Side-chain changes in a minibinder against flagellar protein FlbT

This site on FlbT, a flagellar protein from Rhodobacterales, posed a problem of mixed chemistry. Its helices and loops presented nonpolar side chains beside polar groups, and a binder had to cover the former without stranding the latter away from water or a hydrogen-bond partner.

Target sequence, possibly one domain of the protein: MALRLTLKPNEKIVVNGCVIRNADRRQLLTIENHADIVRGVDLLDESEAGTPVKNVYYFIQSCLLRPDIRDELVPVIQKDLAKLVPIFHEEIGGHIFEAANHVSGRDFYKAMRALRPLIKYEARLLEMLQSKDAETTAAE

Starting binder, 67 residues: SVLEEFKAAFPFLRKLIKEDPKRGRKELKKFRERWQGDKTLSPDFSFLFKIFVWILKQLLAEAEAAQ

Computed backbone of the complex, before any changes:
Amino acid sequence: MALRLTLKPNEKIVVNGCVIRNADRRQLLTIENHADIVRGVDLLDESEAGTPVKNVYYFIQSCLLRPDIRDELVPVIQKDLAKLVPIFHEEIGGHIFEAANHVSGRDFYKAMRALRPLIKYEARLLEMLQSKDAETTAAE
Amino acid sequence: SVLEEFKAAFPFLRKLIKEDPKRGRKELKKFRERWQGDKTLSPDFSFLFKIFVWILKQLLAEAEAAQ
């Protein structure tokens, strides 16, 4: 039932869509009921939304944080998710369908969580192009 | 190999789009035509191709808007 969170100094978290920022000291909080919690490391800046999966994740995040624009964004999100479906093989593509289902039910927190594994996969693929050393000769 | 071709193409196209968007548009079209629908690509490389094209199209749109 209860969840214990250790917050770093100045760490932000989102609790049920409410953005809370910790002060200048480490704090231990107990959340005694169920809450949808997003840690600051799982929030994207707009500048980080430069890949296909991160882009749609950012729109879903915006629905979580900005109720006033949800109705405008949901159709865009569903269209963008549909465009991702033919890219992925079946084992990974299931995350897209899960996210789309949660968006339809207006559960943007669960939609974001559904996309986390796909964001990690996207990052690994992009590392092959850019950030890895040119040392590897075993890729043949 | 496909990996080596993508590793060469991505920085080339990114630089070209920034420096000469008109030529960048033509070269991006050639890259897409080379790989679009290529059934020899593994699923990983098929996805990587689509990510790559998505990124380059965003960069091209930005560069053309700045003209």

All structures and binding effects here, however plausible, were computed rather than measured.

The starting binder, the first running best, met the target mainly through helix 3, between its P43 and W54, while K7 on helix 1 touched target L129. Each mutant was made from the running best, and all mutations were in the binder.

1. Changing K to W at position 7 and L to F at position 48 was predicted to be strongly deleterious. Binder K7 had rested on target L129, and L48 on target L125 and L126, but the mutant could not be placed reliably. Either ring may have been too bulky for its site.

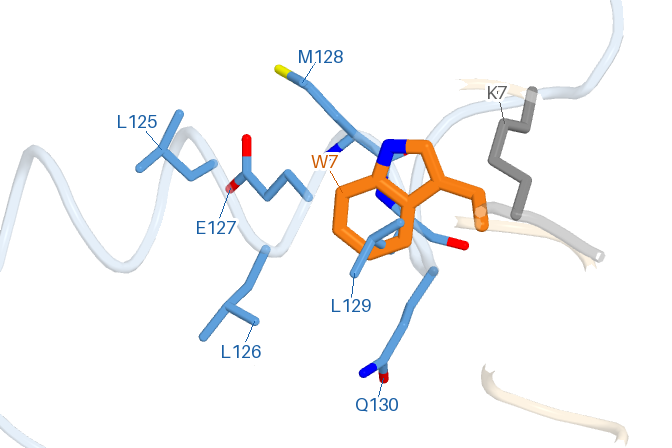
K to W at position 7, laid onto the earlier design's pose, with the old side chain gray, the new one orange and target L125 to Q130 blue. The close-ups each come from a single predicted structure, whose polar contacts are dashed; only those that persist from model to model count as bonds in the text.

2. K to R at position 7 with F to W at position 10 was superior by the score, and this mutant became the running best. R7 kept the contact with target L129 and hydrogen-bonded to the target backbone at M128 and S131. Nearby on helix 1, W10 reached L129, whereas F10 had lacked a steady partner. Either the guanidinium's hydrogen bonds or the larger ring could have supplied the gain.

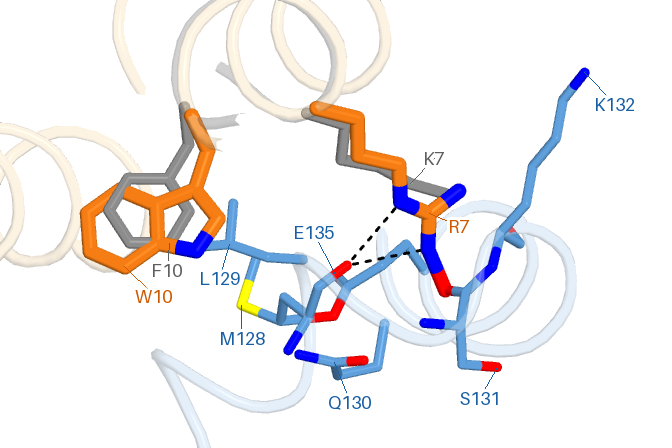
K to R at position 7 and F to W at position 10, with target M128, L129 and S131.

3. Predicted binding was much weaker with R to N at position 7 and L to V at position 48. No dependable pose emerged. Asparagine was probably too short for the backbone bonds of R7, and valine too short to span target L125, L126 and L129 as L48 had.

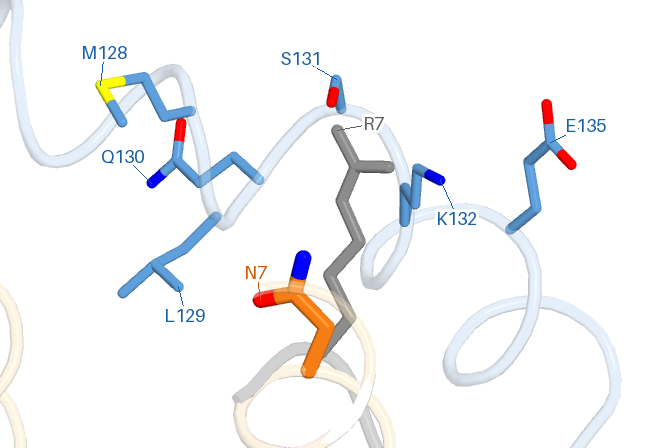
R to N at position 7, beside target M128, L129 and S131.

4. F to N at position 6 with I to T at position 55 was expected to reduce affinity greatly. Binder F6 had only grazed target L129, while I55 had lain against target T51 and L126. The mutant's placement was uncertain. Both mutations added polarity, which might have disturbed the interface or the binder's own fold.

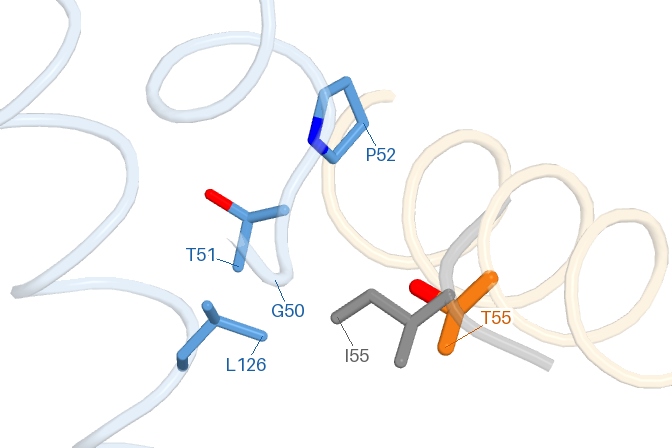
I to T at position 55, with target G50, T51, P52 and L126.

5. Alone, I to R at position 55 was far inferior by the score. R55 touched target G50 in place of T51 and L126. Binder L48 and I51 also lost L126, and W10 lost target L129, suggesting that a long, charged side chain unsettled the nonpolar cluster that isoleucine had completed.

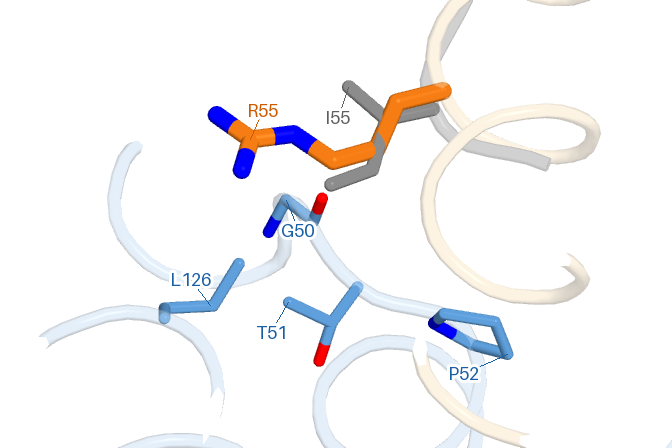
I to R at position 55, near target G50, T51 and L126.

6. The mutations W to F at position 10 and W to T at position 54 were predicted to be highly deleterious. F10 no longer held target L129. Binder W54 had stretched across target G50, T51, P52 and N55, whereas threonine reached only P52. Both smaller side chains covered less of the target, a likely cause of the loss.

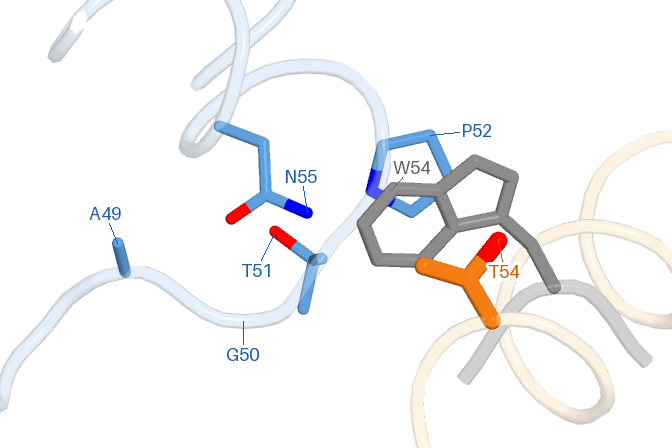
W to T at position 54, with target G50, T51, P52 and N55.

7. With F to Y at position 45 and W to G at position 54, predicted binding was far weaker. The complex could not be modelled with confidence. Glycine removed the ring lying on target G50 to P52 and may have loosened helix 3, although a new hydroxyl where F45 had met target M128 could also have mattered.

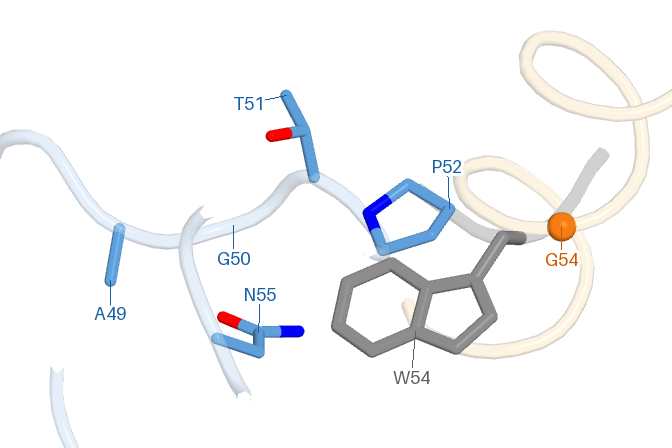
W to G at position 54, beside target A49 to P52 and N55.

8. E to W at position 4 and I to N at position 51 gave a mutant far inferior by the score. It had no trustworthy pose. Binder E4 had made no lasting contact, but I51 had sat against target P52 and L126. Burying an amide between those nonpolar residues would plausibly be costly, though this mutation was not tested alone.

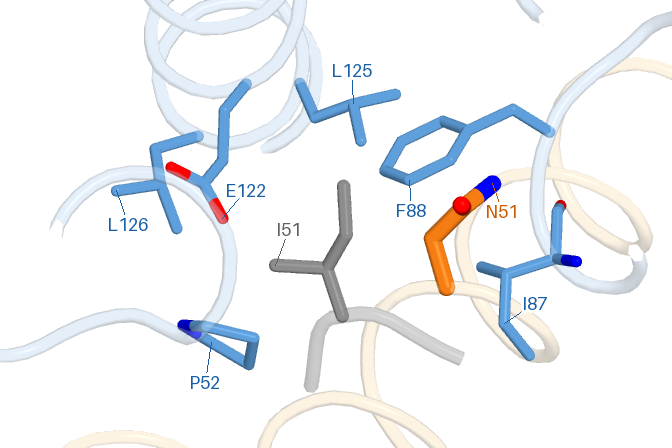
I to N at position 51, among target P52, F88, E122 and L126.

9. Changing D to E at position 44 and W to F at position 54 was expected to reduce affinity sharply. E44 stayed on target L125 but lost the hydrogen bond to target Y121, while F54 kept target T51 and P52 but gave up G50 and N55. Binder R7 also came near the like charge of target K132. Conserving chemical class was apparently not enough.

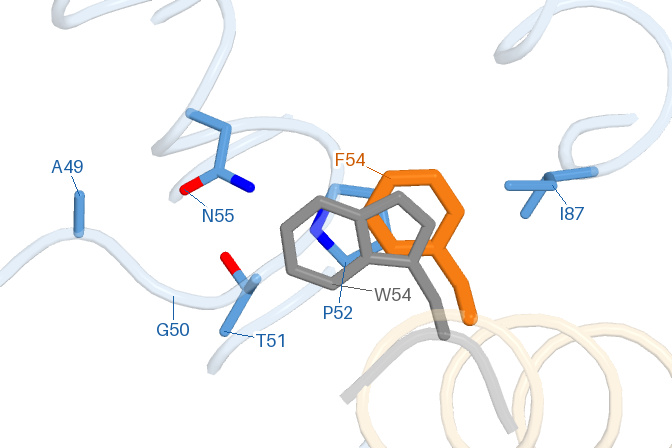
W to F at position 54, with target G50, T51, P52 and N55.

10. F to M at position 52 was predicted to be strongly beneficial and was carried forward. On helix 3, F52 had made no steady contact, whereas M52 settled against target L129. A flexible, nonpolar chain could probably bend toward this leucine where a rigid ring could not.

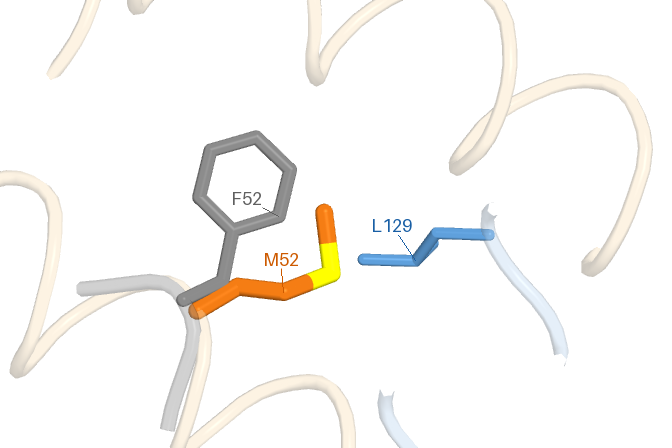
F to M at position 52, beside target L129.

11. F to Y at position 47 was predicted to be neutral, leaving the running best unchanged. Tyrosine retained the ring's contacts with target I87, F88, Y121 and L125, and hydrogen-bonded to the backbone and side chain of target H89. Those bonds may only have repaid the cost of taking the hydroxyl out of water.

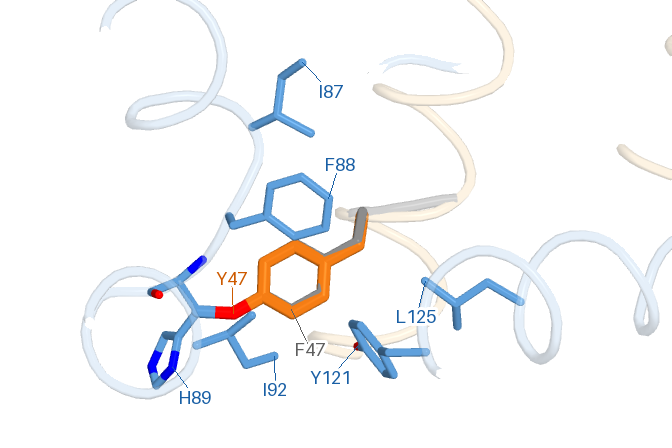
F to Y at position 47, with target I87, F88, H89, Y121 and L125.

12. M to W at position 52 made predicted binding much weaker. The contact with target L129 disappeared at this position, and a new hydrogen bond from binder R7 to the backbone of target S131 did not compensate. Like phenylalanine, tryptophan seemed to have an unsuitable shape despite being hydrophobic.

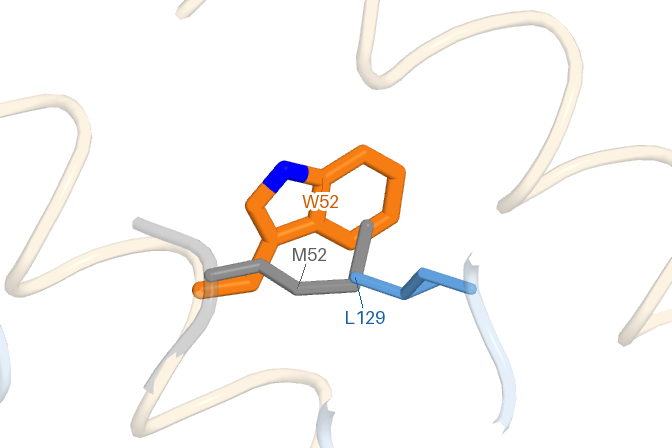
M to W at position 52, near target L129.

13. The mutant with W to I at position 10 and P to N at position 11 was inferior by the score. I10 lost target L129, and neither residue at position 11 engaged the target. Binder F6 picked up L129, but L3, D44 and I55 lost their packing on target M128, Y121 and L126, respectively, hinting at an adjustment across the interface.

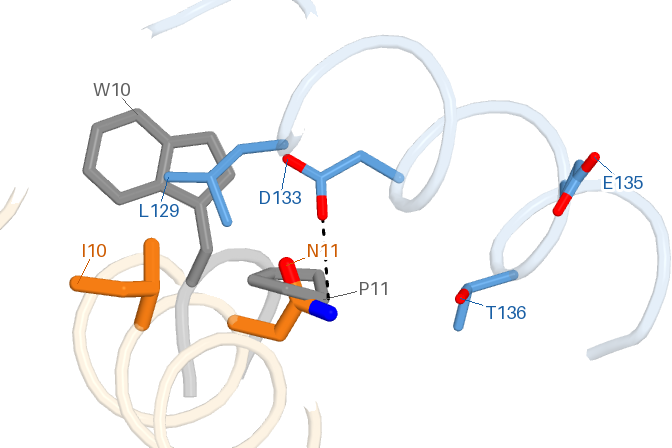
W to I at position 10 and P to N at position 11, with target L129, D133, E135 and T136.

14. A change of M to E at position 52 was predicted to be severely deleterious. No reliable pose was found. Glutamate is flexible too, but it would put a charge where methionine had met target L129, and leucine offers a carboxylate nothing to replace water.

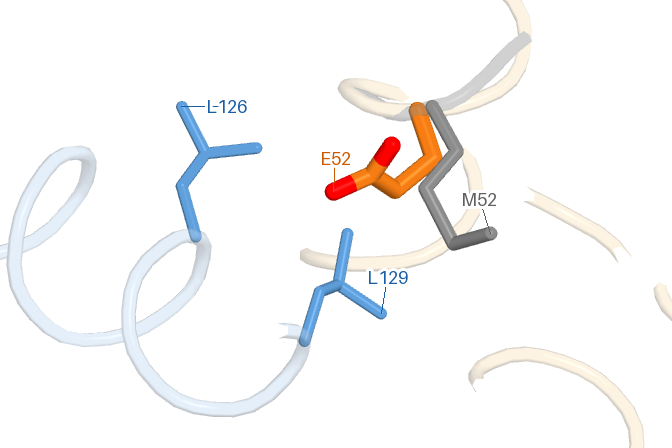
M to E at position 52, laid onto the earlier design's pose, with target L126 and L129.

15. R to K at position 7 left predicted binding about the same, and arginine was retained. Lysine still lay on target L129 but lacked the bonds that R7 now made to the target backbone at M128 and Q130. Those bonds thus seemed to add little, pointing indirectly to W10 as the useful part of mutant 2.

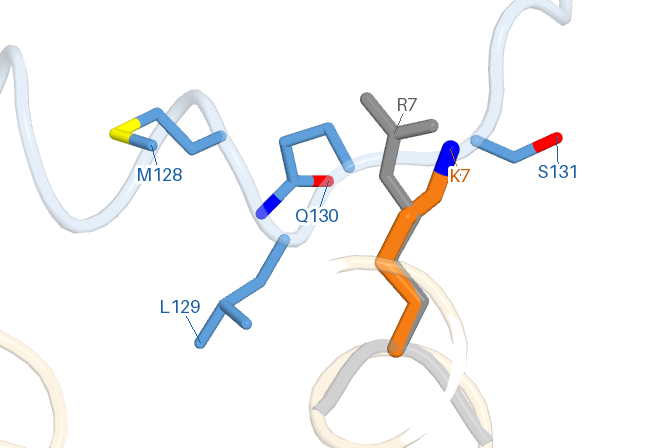
R to K at position 7, beside target M128 to S131.

16. Combining R to K at position 7 with W to Y at position 10 was predicted to be neutral, so neither was kept. The backbone bonds were again absent, but K7 and Y10 both touched target L129. Tyrosine apparently had enough reach to replace tryptophan, unlike phenylalanine or isoleucine.

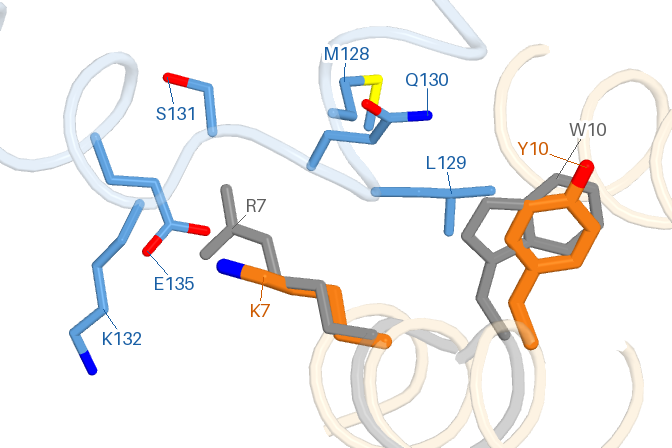
R to K at position 7 and W to Y at position 10, with target M128 to K132.

17. F to S at position 47 with Q to R at position 58 was expected to enhance affinity and became the running best. S47 exchanged packing on target I87, F88, Y121 and L125 for a hydrogen bond to the I87 backbone, and binder P43 gained contact with target H89. Q58 had lacked a steady partner, whereas R58 hydrogen-bonded to target N55 and the backbone of target A49. Arginine's reach may have outweighed the lost ring, but neither mutation was isolated.

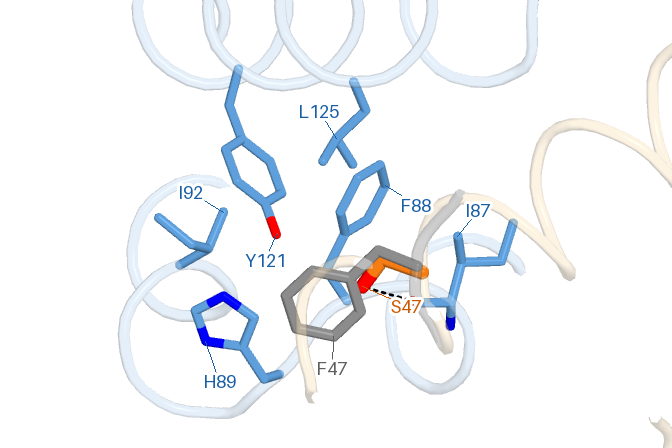
F to S at position 47, with target I87, F88, H89, Y121 and L125.

18. R to Y at position 7 with L to Y at position 48 was far inferior by the score. Y7 kept target L129 without the backbone bonds, and Y48 only brushed target L125, where leucine had also reached L126 and L129. The binder shifted, its L3 and F45 leaving target M128 and its M52 leaving L129. Crowding at position 48 was a plausible cause.

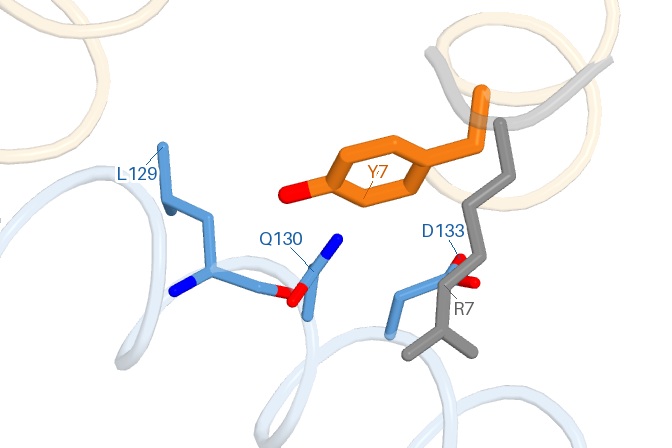
R to Y at position 7, with the old binder laid onto the new pose and target L129, Q130 and D133 drawn.

The overall best was mutant 17, which differed from the start in carrying R7, W10, S47, M52 and R58. Its predicted binding was far stronger than the start's, and its interface was modelled confidently.

Final sequence: SVLEEFRAAWPFLRKLIKEDPKRGRKELKKFRERWQGDKTLSPDFSSLFKIMVWILKRLLAEAEAAQ

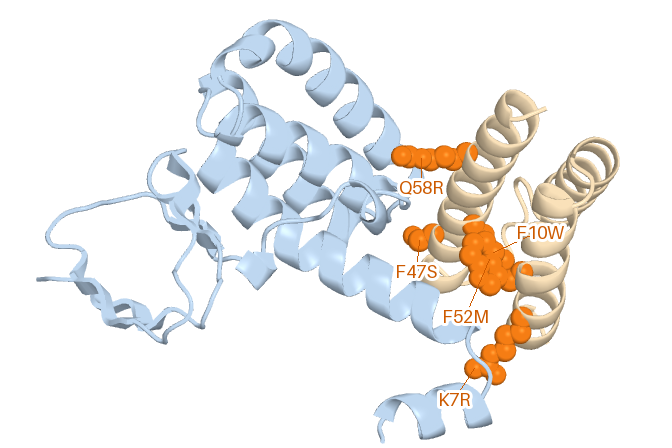
The whole final complex, with the target pale blue, the binder pale orange and side chains that differ from the start as orange spheres.

The predictions favored closely fitted nonpolar side chains around target L125, L126, L129 and P52: leucine at binder position 48, isoleucine at 51 and 55, and methionine at 52. Single mutations supported positions 52 and 55, while the case for 48 and 51 rested on paired ones. Paired mutations also suggested keeping binder W54 across target G50 to P52, D44 bonded to target Y121, and tryptophan or tyrosine at position 10.

Elsewhere there was more freedom. Arginine and lysine served about equally at binder position 7, and S47 was favored together with R58, although extra hydrogen bonds did not always strengthen predicted binding. The predictions argued against charge at 52 or 55 and rings at 52, and, less directly, against resizing L48, making position 51 polar or shrinking W54.